# Reading a minibinder's interface with an acyl carrier protein

The starting design is a 78-residue helical minibinder that lays its second and third helices against the acyl carrier protein of Thermoflexibacter ruber. All structures and binding outcomes here are predicted by computation, not measured.

Target sequence: MEQILKEFQKVLTQNFFVKPDAVGYTKSFYEDLKLSESEFVAMIAHTENAFHIQIADNEIPKIRRVRDIVKYINQSQMQ

Starting design: MREEIRAFVRELIEERRDEIAESLSSNDELMKIRHAIFEDVLEEFGITGISEAKAASKIVMEEYSAAVSALEALAAAQ

Binder helix 2 runs from the target's Gln14 to Phe17 segment across to its Ser38 and Ala42. Helix 3 meets target Ala45, His46 and Ile60, along with the acidic Glu48 and Asp57. Every substitution is in the binder, and each variant is compared with the parent sequence, meaning the best design so far.

## The two contact helices

Can Asn27 to Ser with Phe38 to Met be regarded as beneficial for predicted engagement of the target?

Prediction: No, the pair is strongly detrimental. Asn27 donates a hydrogen bond to the target's Gln14 backbone, and Phe38 rests on target Ser38 and Ala42. Neither replacement keeps a steady contact, and binder His35 also leaves target Ser38. Serine may be too short, and methionine too flexible to replace a ring.

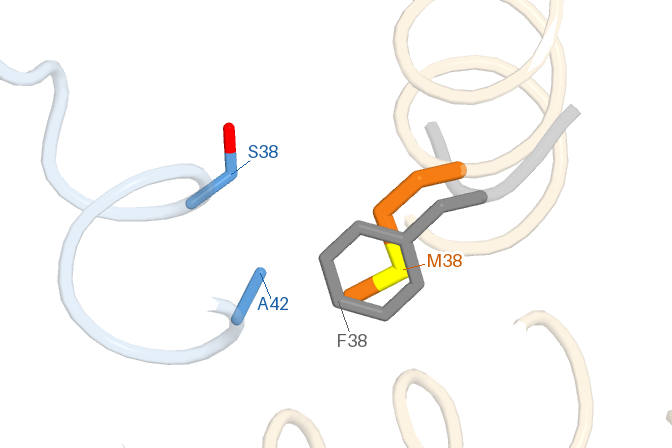
Phe38 to Met beside target Ser38 and Ala42, with the old side chain gray, the new one orange and target residues blue. The close-ups each come from a single predicted structure, whose polar contacts are dashed; only those that persist from model to model count as bonds in the text.

Is it correct to say that the variant with Ile50 to Lys and Met61 to Ala outperforms the parent sequence in modelled binding?

Prediction: Incorrect; it underperforms badly. In the parent, Ile50 touches target Ile60, while Met61 covers target Ala45, His46 and Asn49. The variant cannot be placed reliably, plausibly because one greasy contact gains a charge and the other loses most of its side chain.

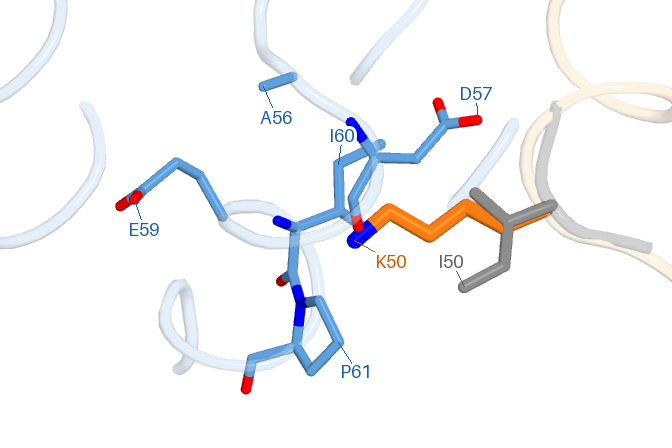
Ile50 to Lys, overlaid on the parent's pose, near target Asp57, Ile60 and Pro61.

Is predicted binding preserved, improved or reduced following Arg34 to Leu and Glu39 to Tyr?

Prediction: Greatly reduced. Binder Arg34 hydrogen-bonds to the target's Asn15 backbone, and binder Glu39 to target Ser38. Leucine's side chain cannot form such a bond, and tyrosine holds its polar group much farther out, which may explain why no dependable arrangement emerges.

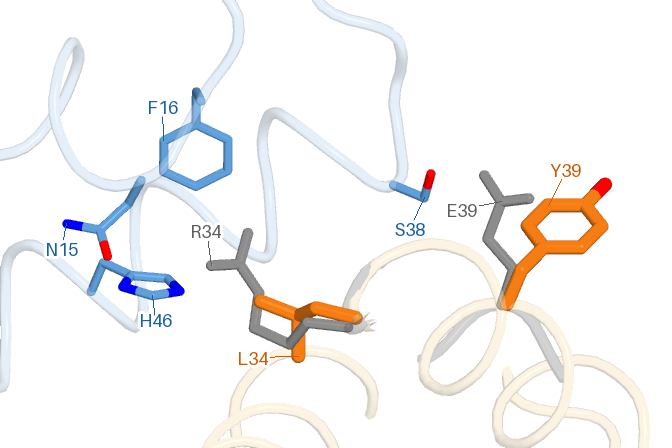
Arg34 to Leu and Glu39 to Tyr, overlaid on the parent's pose, near target Asn15 and Ser38.

## Around the target's Ser38 and Glu48

For the variant with Lys32 to Ala, Phe38 to Tyr and Lys54 to Ile, in which direction does computed binding move?

Prediction: Downward; binding deteriorates. Ala32 still touches target Phe17, and Tyr38 keeps the old ring's partners. Lys54, however, makes salt bridges to target Glu48 and Asp57 and a hydrogen bond to the Ile55 backbone, whereas Ile54 only leans on target Val41, Ile44 and Ala45. Losing that polar network is a likely cost, though binder His35 also loses target Ser38.

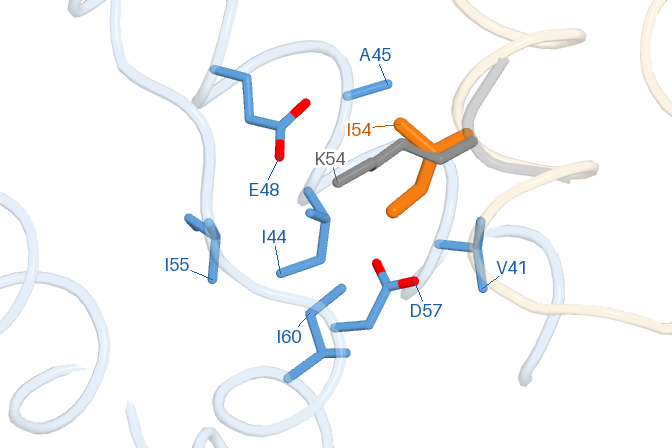
Lys54 to Ile among target Val41, Ile44, Ala45, Glu48 and Asp57.

In deciding what to keep, should we expect Arg34 to His with Glu39 to Arg to bind worse than the parent sequence?

Prediction: Yes, worse. The hydrogen bonds to target Asn15 and Ser38 disappear, and neither new residue finds a lasting partner. Binder His35 also leaves target Ser38, and binder Phe38 leaves target Ala42. Polarity alone seems insufficient without suitable reach and charge.

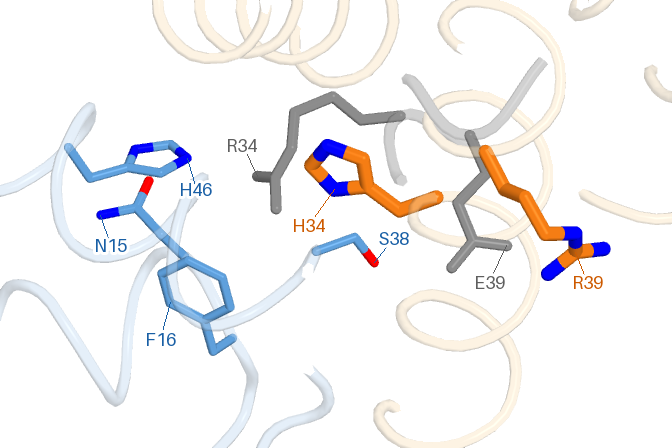
Arg34 to His and Glu39 to Arg near target Asn15, Ser38 and His46.

Do Phe38 to Ser, Lys54 to Tyr and Ser57 to Val together benefit modelled engagement of the target?

Prediction: No, they are highly detrimental. The variant has no trustworthy pose. It gives up both the ring against target Ser38 and Ala42 and the charge between target Glu48 and Asp57. Binder Ser57 only grazes target Ala42 and Ala45, so its replacement is harder to judge.

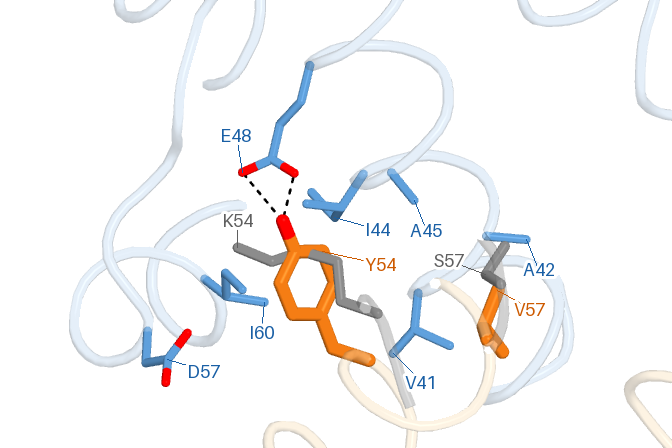
Lys54 to Tyr and Ser57 to Val near target Ala42, Ala45, Glu48 and Asp57.

Is it correct that Lys54 to Met with Ser57 to Gly outperforms the parent sequence in predicted binding?

Prediction: Incorrect; it falls far short. Methionine resembles lysine's long stem but cannot form salt bridges to the target's acids, and glycine in mid-helix tends to loosen the fold. Either could explain why the modelled complex becomes uncertain.

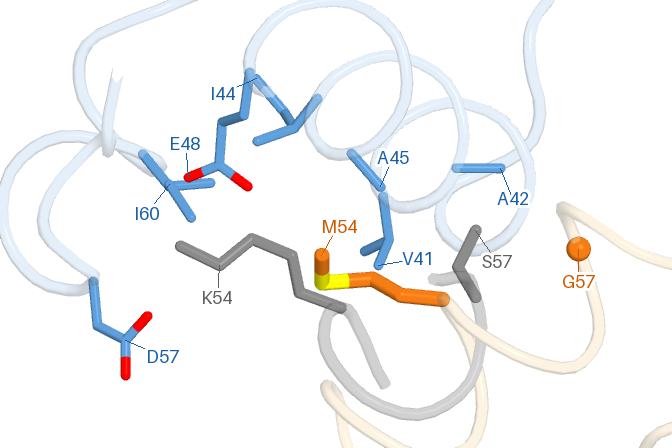
Lys54 to Met and Ser57 to Gly near target Ala45, Glu48 and Asp57.

## Helix 3 and its partners on helix 2

Following Ser51 to Gly and Glu52 to Pro, is computed binding preserved, improved or reduced?

Prediction: Improved. Ser51's hydrogen bond to target Asp57 gives way to a glancing touch from glycine, and position 52 has no steady target contact before or after. Binder Ile50, though, now also reaches target Pro61. Proline is often well suited to a helix's first turn, so the pair may reshape the start of helix 3 favorably. Both substitutions join the parent sequence.

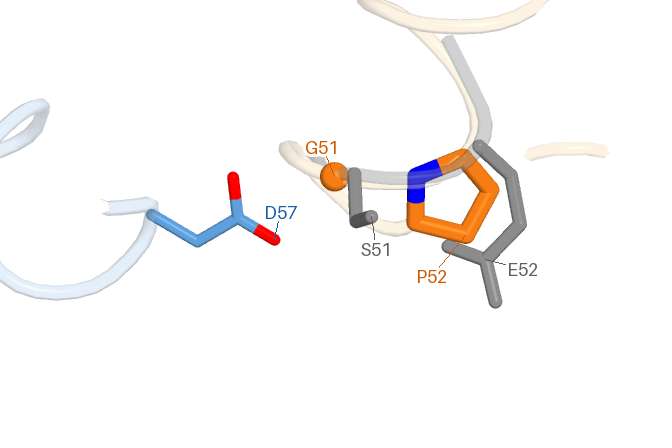
Ser51 to Gly and Glu52 to Pro near target Asp57.

For Met31 to Phe with Lys58 to Glu, what is the direction of any predicted change in binding?

Prediction: Sharply downward. Met31 nestles against target Asn15, Phe16 and Phe17, where a rigid ring may not fit. Lys58 forms a salt bridge with target Glu48, which glutamate would instead repel. The variant finds no convincing placement, and the two effects cannot be separated.

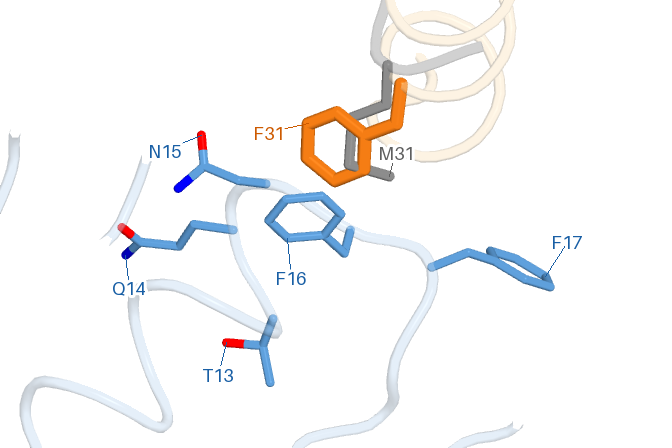
Met31 to Phe beside target Asn15, Phe16 and Phe17.

Should the variant with Glu39 to Arg and Lys54 to Glu be expected to bind worse than the parent sequence?

Prediction: Yes, far worse. Both charges are reversed, and the binder's position becomes uncertain. Binder Glu39's hydrogen bond to target Ser38 is at stake, and Glu54 would put an acid where lysine bridges target Glu48 and Asp57. Repulsion there is a plausible contributor.

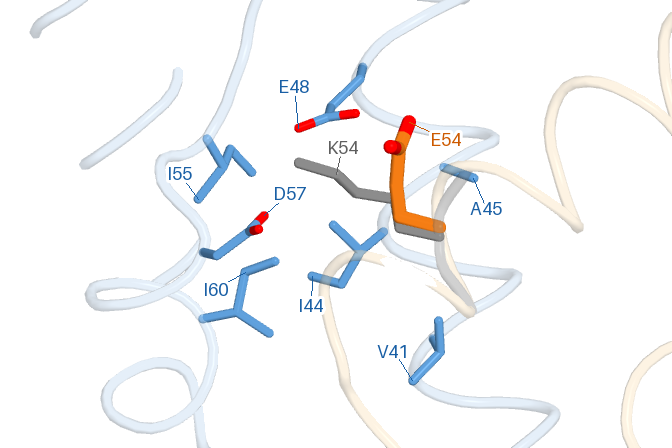
Lys54 to Glu, overlaid on the parent's pose, near target Glu48, Ile55 and Asp57.

Can Arg34 to Lys with Ala53 to Tyr be considered beneficial for computed engagement of the target?

Prediction: No, the pair is detrimental. Lys34 hydrogen-bonds to target Asn15 and His46, where arginine bonds to the Asn15 backbone. Ala53 merely brushes target Val41, but Tyr53 covers target Glu37, Ser38 and Val41. Helix 3 gains further contacts, while on helix 2 Asp28 loses target Phe17 and His35 loses target Ser38. Added bulk may shift the binder's seating.

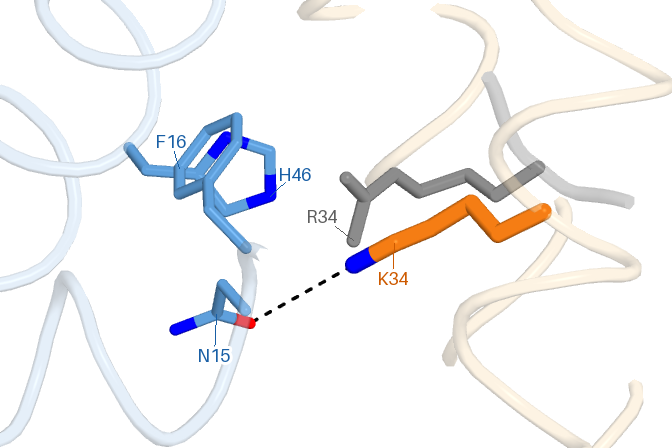
Arg34 to Lys near target Asn15, Phe16 and His46.

## The packing surface across both helices

Is it correct to say that Met31 to Val with Met61 to Ile outperforms the parent sequence in modelled binding?

Prediction: Correct; it outperforms the parent. Val31 keeps methionine's partners, target Asn15, Phe16 and Phe17. Ile61 keeps target Ala45 and His46 but gives up Asn49, and binder Arg34 now lies against target His46. Compact, branched side chains may fill these sites with less flexibility to lose. Both substitutions are carried forward.

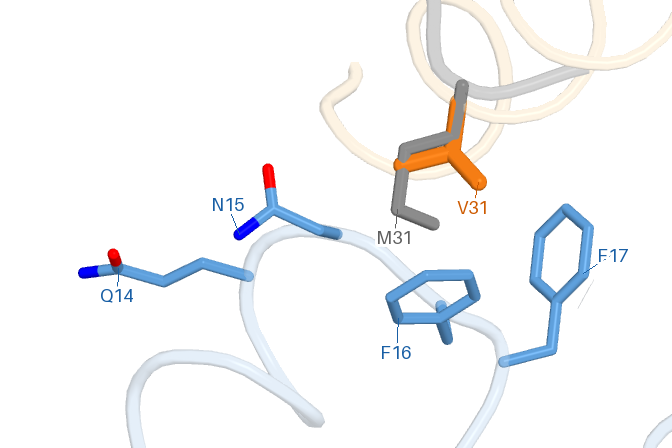
Met31 to Val beside target Asn15, Phe16 and Phe17.

Is predicted binding preserved, improved or reduced after Leu42 to Val and Ala53 to Leu?

Prediction: Reduced. Binder position 42 loses its faint touch on target Ser38. Leu53 presses on target Val41 more fully than alanine, and binder Ser57 settles on target Ala42, but binder His35 again loses target Ser38. As with tyrosine, a larger residue 53 may disturb helix 2.

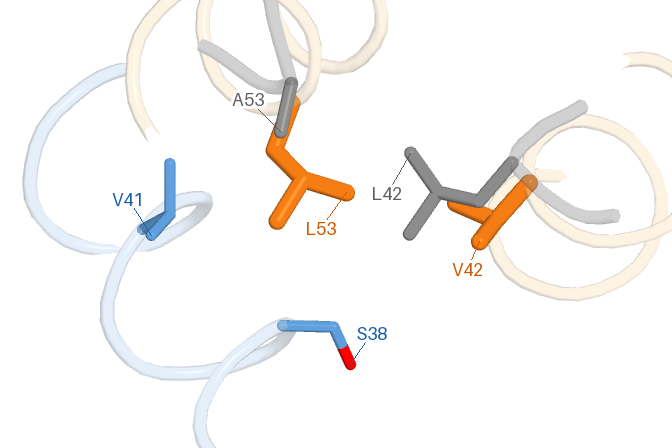
Ala53 to Leu and Leu42 to Val near target Ser38 and Val41.

Which way does computed binding move with Lys32 to Ile, Ala53 to Met and Lys58 to Arg?

Prediction: Downward. Ile32 still meets target Phe17. Arg58 retains the salt bridge to target Glu48 but not lysine's packing against Ala45 and Glu48. Met53 spreads over target Glu37, Ser38 and Val41, while binder His35 loses target Ser38 and Glu39. Despite gains by binder Arg34 and Lys54, the result again suggests crowding at 53, though that substitution is never tested alone.

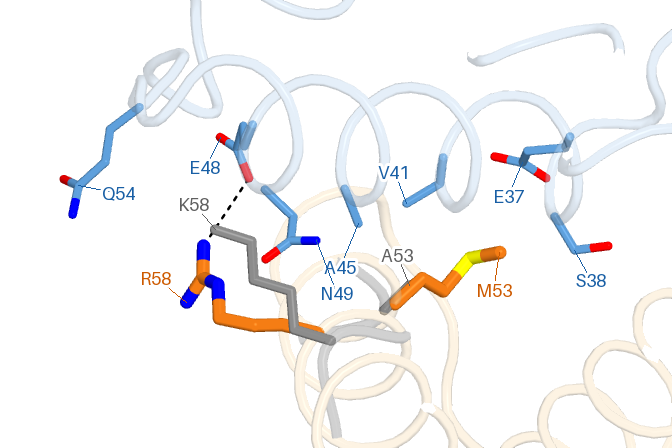
Lys58 to Arg and Ala53 to Met near target Glu37, Ser38, Val41 and Glu48.

In choosing what to keep, should we expect Lys32 to Ala, His35 to Met and Ala67 to Val to bind worse than the parent sequence?

Prediction: No, the variant should bind better. Met35 gives up histidine's hydrogen bond to target Ser38, but keeps the packing on target Ser38 and Glu39 and extends it to Ala42. Ala32 scarcely reaches target Phe17, which lysine lies against, and position 67 makes no steady target contact either way. The broader nonpolar contact at 35 is a plausible but unisolated cause. All three enter the parent sequence.

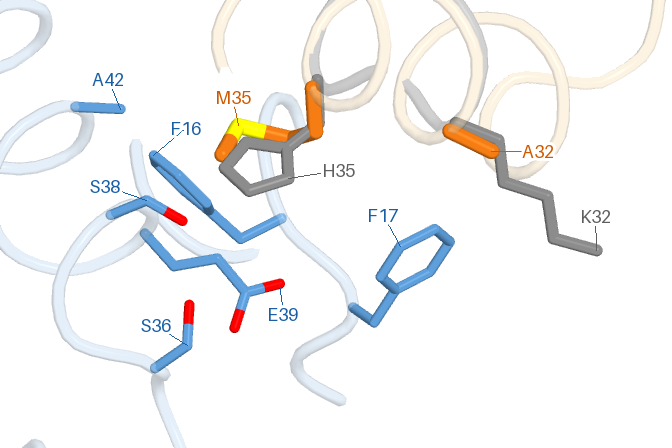
His35 to Met and Lys32 to Ala near target Phe17, Ser38, Glu39 and Ala42.

Can Phe38 to Met with Lys58 to Tyr be regarded as beneficial for predicted engagement of the target?

Prediction: No, the pair is very detrimental. Met38 again fails to hold target Ser38 and Ala42. Tyr58 trades the salt bridge to target Glu48 for a hydrogen bond and adds contact with Asn49. Binder Ala53 rests on target Val41, while Met35 drifts from target Ser38 and Ala42 toward Phe16 and Phe17. Both Met38 variants thus pull residue 35 off target Ser38, suggesting that the ring supports its neighbor.

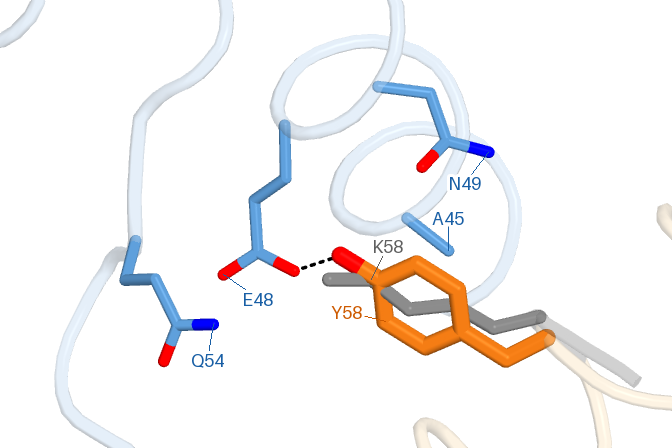
Lys58 to Tyr beside target Ala45, Glu48 and Asn49.

## What the target asks of a binder

The best design carries Val31, Ala32, Met35, Gly51, Pro52, Ile61 and Val67. It is predicted to bind far better than the start, with a confidently modelled interface.

Final design: MREEIRAFVRELIEERRDEIAESLSSNDELVAIRMAIFEDVLEEFGITGIGPAKAASKIVIEEYSAVVSALEALAAAQ

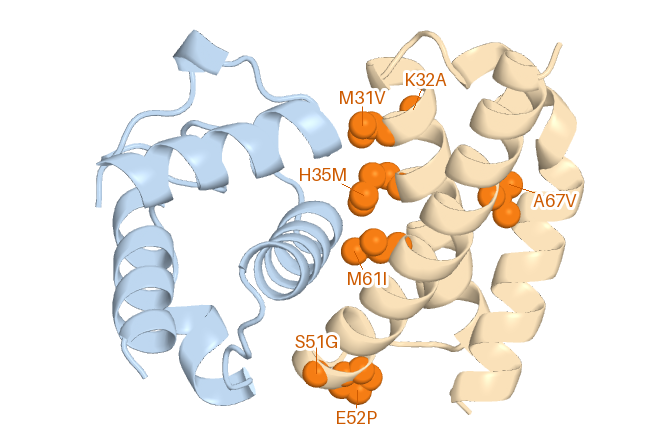
The final complex, with the target pale blue, the binder pale orange and side chains that differ from the start as orange spheres.

Because substitutions come in groups, preferences at single positions are inferences. On binder helix 3, the predictions favor lysine at 54 for target Glu48 and Asp57, lysine at 58 for Glu48, and isoleucines at 50 and 61 for the target's Ile60–Pro61 and Ala45–His46 patches. Gly51 with Pro52 suits the start of that helix.

On helix 2, they favor compact Val31 against target Asn15 to Phe17, and Met35 with aromatic Phe38 over target Ser38 and Ala42. Binder Asn27, Arg34 and Glu39 supply the surrounding hydrogen bonds.

The predictions disfavor neutral or acidic residues at 54 and 58, loss of the ring at 38, and bulk at 53, where extra contacts repeatedly accompany losses on helix 2.